Designing a minibinder against a KTSC domain-containing protein

The target is a KTSC domain-containing protein from Candidatus Berkelbacteria.

Target sequence: MEETKQEVGERIRVLASFAPHKILIHFFNWRNRNYRVDTANLFHIEKSNNRSFYHFAVSAAGNDYQIVFNPTTLEWYLRDIVNR

Starting binder: QEKEFLKIAIRFLVQAKRILKNSDDPEIKKAAKLARKDAKEAIKEALSESNLEELMKLAFAAADENSPNSDSLFDVSNFSKEEVKEALEEAKKQ

The two are predicted to dock like this:
Amino acid sequence: MEETKQEVGERIRVLASFAPHKILIHFFNWRNRNYRVDTANLFHIEKSNNRSFYHFAVSAAGNDYQIVFNPTTLEWYLRDIVNR
Amino acid sequence: QEKEFLKIAIRFLVQAKRILKNSDDPEIKKAAKLARKDAKEAIKEALSESNLEELMKLAFAAADENSPNSDSLFDVSNFSKEEVKEALEEAKKQ
């Protein structure tokens, strides 16, 4: 009935490729488990104090994830999980 | 912005090469081959618009950025100048 949302805020590791003018996300590793990504869409670029954060909506293993990429530090974070 | 994307492409290329060397998982290796191909194409475009010396400076900056060390297969924080040089030369040959 109702989707559940789990806030996480943990650093993750991501295997991605840089295709023409977009980033493709292939796998992410969270809590020592690899998740194969079915879809990934950049839906928002957050700009604050001359920094940009790239927000992706990611689908894997039947759930939706919000993943954030910081291109200055090259760090990836799992922000939210939305269980379906 | 263009320098930031080049740093990303170089790091993704080095990550992909390390994954291909160290992983036995065929799905991860398939994704790493795609990541390697895409990163080479992005770097090759940058090489056609800039001289190699400028790209080497940007690549060394990407290699020196502060990142946590990790044994993770996906983490490539401490790649060497030689890995960067090999990656750029490999992309140029395409």

Every structure and binding outcome described here is a computational prediction rather than a measurement.

1. The binder's p.Lys7Leu variant is assessed; the predicted verdict is inconsequential. In helix 1, Lys7 has no stable target contact, and leucine only grazes target Leu74. Binder Ser72 gains a hydrogen bond to target Arg13 while binder Asp75 loses its salt bridge there, possibly an even trade. The starting design remains the current lead.

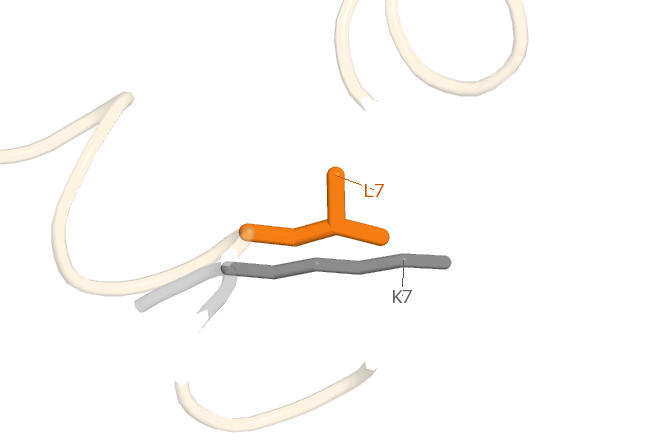
Close-up of p.Lys7Leu, with no target residue near enough to draw; close-ups show old side chains in gray, new ones in orange and target residues in blue. Dashes in these pictures mark polar contacts in a single prediction; some don't hold up in repeat predictions, and the text doesn't count them.

2. When p.Ser72Phe is introduced, predicted binding holds steady. This loop serine rests against target Arg13, whereas phenylalanine finds no lasting partner, suggesting that the contact matters little. The mutation is not kept.

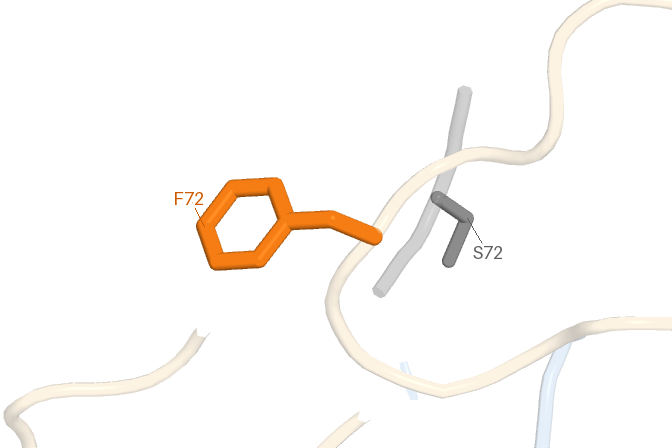
Close-up of p.Ser72Phe, with the old binder overlaid on the new pose and no target residue near enough to draw.

3. For p.Phe12Tyr, the model gives greatly improved binding. In helix 1, Phe12 lies against target strand residues Ala16, Ser17 and Phe18. Tyrosine retains the Ala16 and Phe18 contacts and adds a hydrogen bond to target Trp76, while binder Glu41 picks up target Pro20. The gain probably comes from adding a well-placed hydroxyl without sacrificing the ring. This variant becomes the current lead.

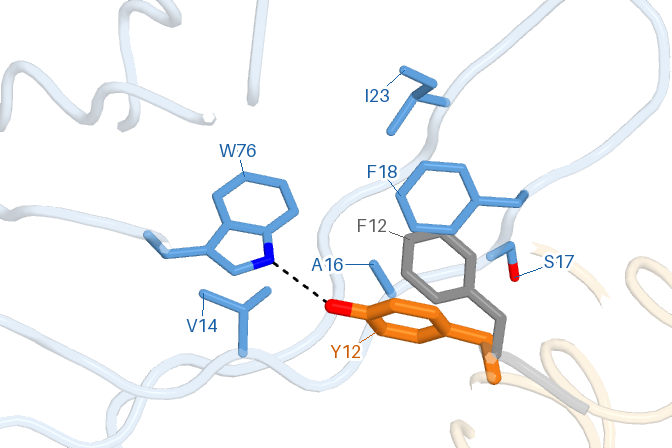
Close-up of p.Phe12Tyr with target Ala16, Ser17, Phe18 and Trp76.

4. What p.Glu4Leu, p.Ile19Val and p.Ile43Leu together do to predicted binding is improve it. Early in helix 1, Glu4 only brushes target Thr72, whereas leucine settles against target Pro71, a suitably nonpolar partner. Val19 retains little of isoleucine's contact with target Leu15, and position 43 stays off the interface. Binder Ala42 and Val76 gain contacts with target Pro20 and Leu74, respectively. Credit cannot be divided, and all three mutations enter the current lead.

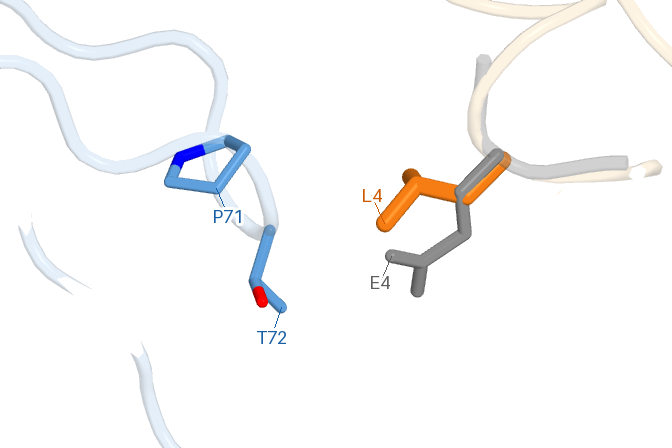
Close-up of p.Glu4Leu with target Pro71 and Thr72.

5. Combining p.Leu4Val, p.Ser67Glu and p.Phe74Asn draws a predicted verdict of strongly detrimental. The binder's loop residue Phe74 spans target Arg13, Val14, Leu15, Phe27, Asn29 and Asn34; small, polar asparagine holds none of them. Glu67 loses serine's hydrogen bond to target Arg13, and Val4 hardly reaches target Pro71. Losing the ring is a likely cause, though not an isolated one. The current lead stands.

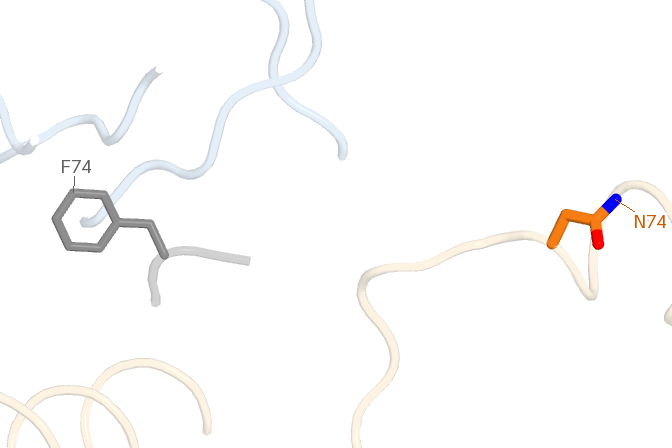
Close-up of p.Phe74Asn, with the old binder overlaid on the new pose and no target residue near enough to draw.

6. When p.Ala42Ser and p.Ala62Gln are introduced, predicted binding improves. In helix 2, Ala42 touches target Ala19 and Pro20; serine instead hydrogen-bonds to the backbone of target Phe18. A small hydroxyl plausibly suits this accessible stretch of main chain. Loop position 62 goes from no stable contact to skimming target Thr72 and may also contribute. Both mutations join the current lead.

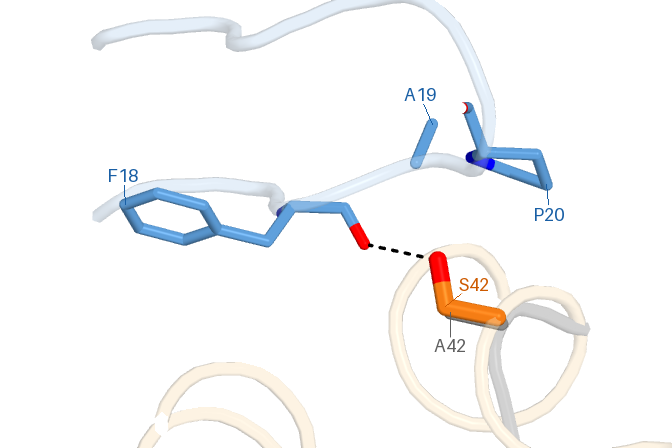
Close-up of p.Ala42Ser with target Phe18, Ala19 and Pro20.

7. For p.Leu4Glu, p.Ser42Asn and p.Gln62Asn, the model gives impaired binding. Asn42 preserves the bond to the target Phe18 backbone and adds contact with target Pro20. However, Glu4 only grazes target Pro71 and Thr72, where leucine sits firmly, and Asn62 falls away from Thr72. Lost nonpolar packing may outweigh the preserved bond. The variant is dropped.

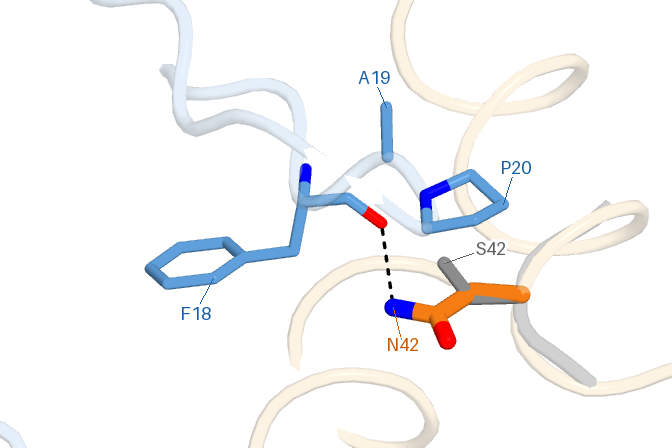
Close-up of p.Ser42Asn with target Phe18, Ala19 and Pro20.

8. What p.Tyr12Trp does to predicted binding is reduce it. The larger ring reaches more of the target, adding Ser17 and Phe69, but rests on Trp76 without tyrosine's hydrogen bond. Binder Ile8 loses target Phe69, and binder Glu27 loses its salt bridge to target Arg36. With phenylalanine also inferior, this site appears to value the hydroxyl over ring size. Tyrosine stays.

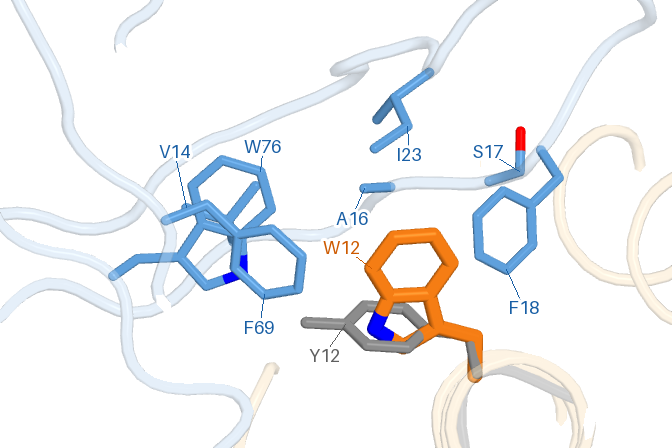
Close-up of p.Tyr12Trp with target Ala16, Ser17, Phe18, Phe69 and Trp76.

9. The variant with p.Lys7Met, p.Ser42Ile and p.Asp64Ser is judged strongly detrimental to predicted binding. Ile42 contacts target Phe18, Ala19 and Pro20, but its side chain cannot supply serine's hydrogen bond. Met7 leans more firmly than lysine on target Leu74, while Ser64 loses aspartate's light touch on target Thr73 and Leu74. The added packing seems not to repay these losses, and the current lead stands.

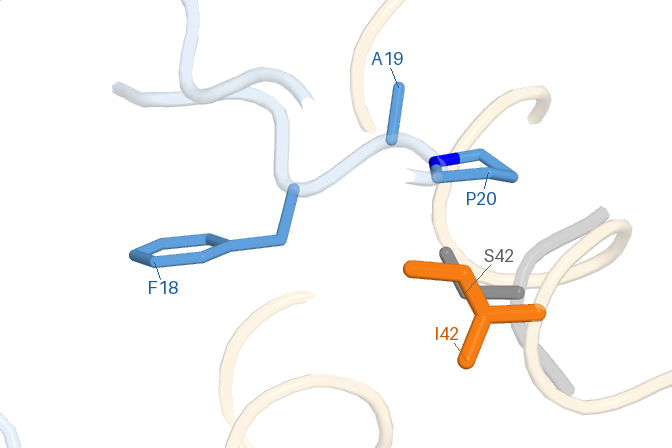
Close-up of p.Ser42Ile with target Phe18, Ala19 and Pro20.

10. When p.Ala32Gln and p.Asp64Glu are introduced, predicted binding declines sharply. In helix 2, Ala32 just reaches target Leu15; glutamine presses against it, while Glu64 loses touch with the target. The binder shifts, and its Gln15 loses both the Leu15 contact and a hydrogen bond to the target Val14 backbone. Crowding by the longer residue at 32 is one possible explanation. Neither mutation is kept.

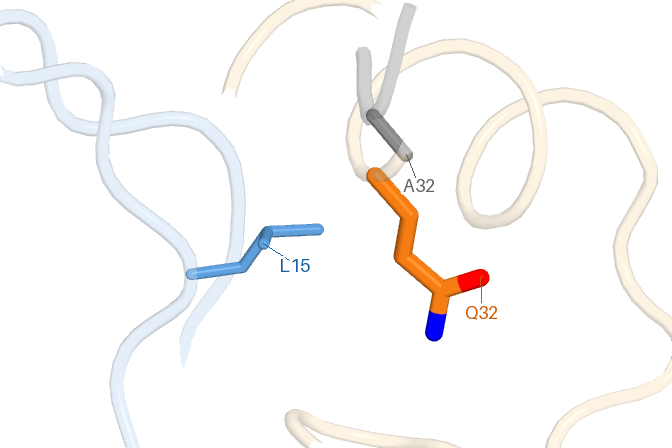
Close-up of p.Ala32Gln with target Leu15.

11. For p.Ala35Ser, p.Glu65Gln and p.Phe74Met, the model gives severely impaired binding. Met74 holds target Arg13, Val14 and Leu15 but loses Phe27, Phe28, Asn29 and Asn34, suggesting that a flexible chain cannot replace the broad ring. Gln65 gives up glutamate's contact with target Thr73. Ser35 turns alanine's glancing contacts into a hydrogen bond with the target Ala16 backbone, which does not rescue the combination. The current lead is unchanged.

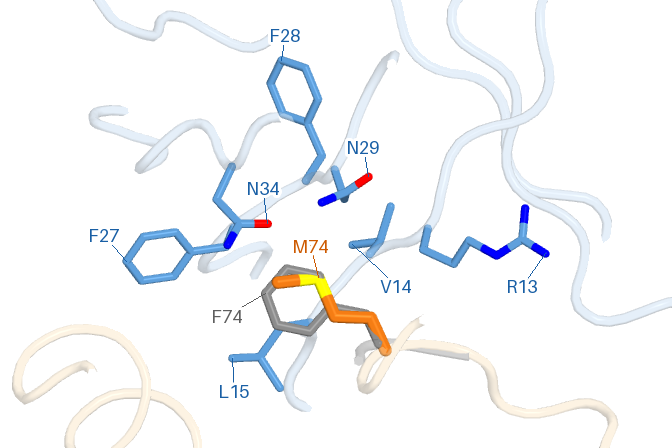
Close-up of p.Phe74Met with target Arg13, Val14, Leu15, Phe27, Phe28, Asn29 and Asn34.

12. What p.Ile8His and p.Leu34Gln do to predicted binding is reduce it. In helix 1, Ile8 nestles among target Phe18, Phe69, Pro71 and Leu74. Histidine adds a hydrogen bond to the Pro71 backbone but loses Phe69, and its polar ring may suit this hydrophobic patch poorly. Gln34 meets target His26 more fully than leucine does. Both mutations are discarded.

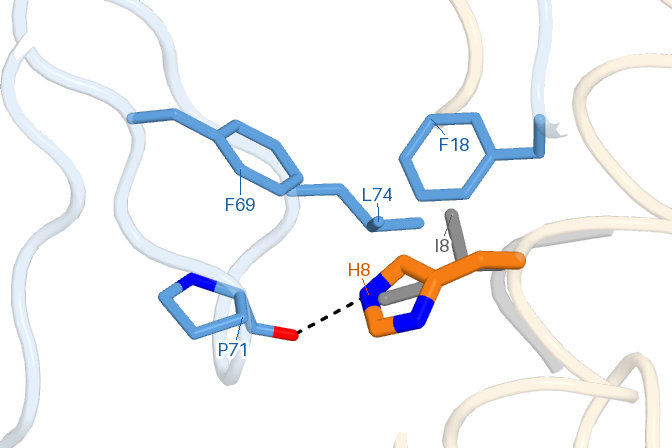
Close-up of p.Ile8His with target Phe18, Phe69, Pro71 and Leu74.

13. For p.Leu4Glu, p.Ile8Val and p.Glu27Lys together, the predicted verdict is strongly detrimental. The binder adopts a different pose. Glu4 leaves target Pro71 and Thr72 and only brushes target Tyr54, while the shorter Val8 loses target Pro71 and Leu74. Lys27 reverses the charge that pairs with target Arg36, removing the salt bridge. Any of these losses could unseat the binder, and the current lead stands.

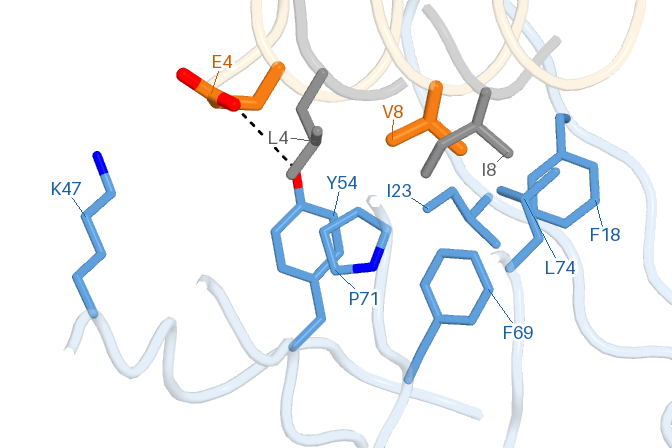
Close-up of p.Ile8Val and p.Leu4Glu, with the old binder overlaid on the new pose and target residues including Phe18, Tyr54, Phe69, Pro71 and Leu74.

14. When p.Leu34Tyr and p.Gln62Leu are introduced, predicted binding declines. Tyr34, like leucine, only skims target Ser17 and His26, and Leu62 loses glutamine's faint contact with target Thr72. Such small contact changes do not explain the result. The variant is set aside.

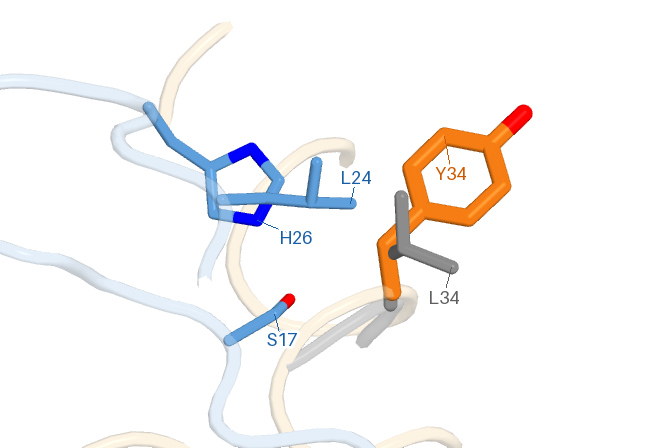
Close-up of p.Leu34Tyr with target Ser17, Leu24 and His26.

15. For p.Asp64Glu and p.Ser72Asp, the model gives impaired binding. Asp72 adds a salt bridge to serine's contact with target Arg13, but Glu64 loses its hold near target Thr73, and binder Val76 comes off target Leu74. Since binder Asp75 already pairs with Arg13, a second acid may add little. Neither mutation is carried forward.

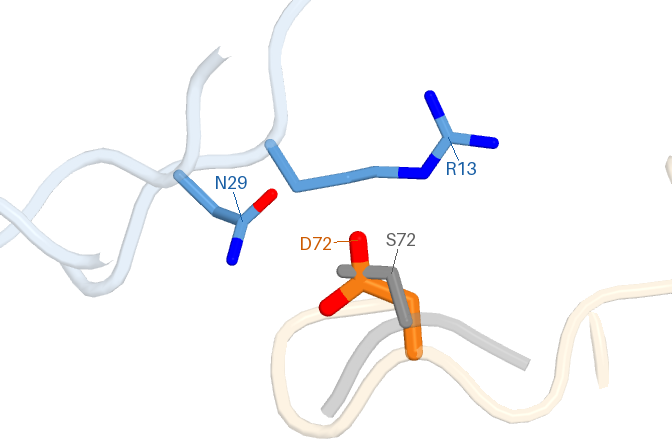
Close-up of p.Ser72Asp with target Arg13 and Asn29.

16. What p.Leu4Val, p.Arg11Tyr and p.Asp38Phe do to predicted binding is reduce it greatly. In helix 2, Phe38 keeps aspartate's contacts with target Ser17 and Ala19 and reaches target Leu24, but forfeits the side-chain hydrogen bond to Ser17. Val4 largely withdraws from target Pro71, while Tyr11 touches target Leu74 as arginine does. Extra bulk again seems poor compensation for lost contacts, and the current lead stands.

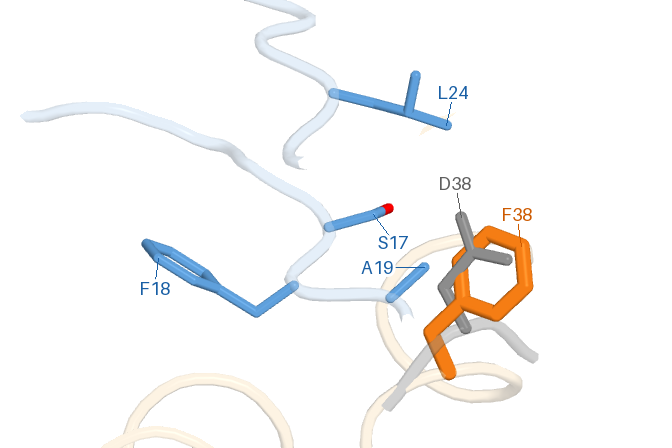
Close-up of p.Asp38Phe with target Ser17, Phe18, Ala19 and Leu24.

The best design overall is variant 6, carrying p.Glu4Leu, p.Phe12Tyr, p.Ile19Val, p.Ala42Ser, p.Ile43Leu and p.Ala62Gln. It is predicted to bind far better than the starting design, with a confidently modelled interface.

Final binder: QEKLFLKIAIRYLVQAKRVLKNSDDPEIKKAAKLARKDAKESLKEALSESNLEELMKLAFAQADENSPNSDSLFDVSNFSKEEVKEALEEAKKQ

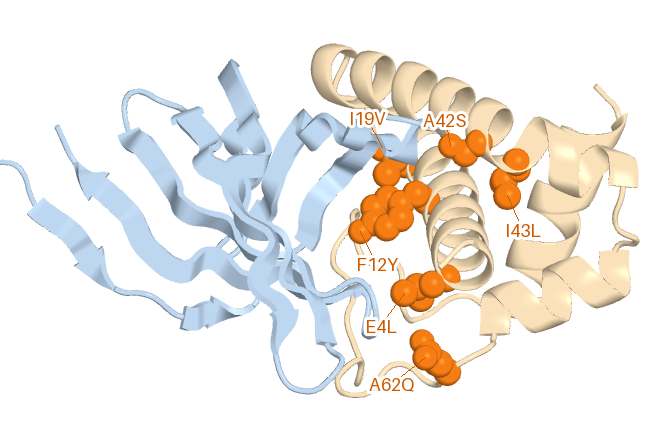
The final complex, with the target in pale blue, the binder in pale orange and side chains that differ from the start as orange spheres.

For this target, the predictions most clearly favor tyrosine at binder position 12, lying on target Ala16 and Phe18 and hydrogen-bonding to target Trp76. The remaining preferences rest largely on combined mutations and are less certain. They favor full-sized aliphatic residues, binder Leu4 and Ile8, on the target patch of Phe18, Phe69, Pro71 and Leu74, and the aromatic ring of binder Phe74 between target Arg13 to Leu15 and Phe27 to Asn29. Among polar contacts, they favor binder Gln15, Asp38 and Ser42 hydrogen-bonding along the target strand from Val14 to Phe18, and binder Glu27 and Asp75 opposite target Arg36 and Arg13.

The predictions disfavor shorter or polar residues at binder positions 4, 8 and 74, larger ones at 32, 38 and 42, tryptophan at 12, a positive charge at 27, and replacing Asp64. A new contact appears to help most when the existing packing and hydrogen bonds survive it.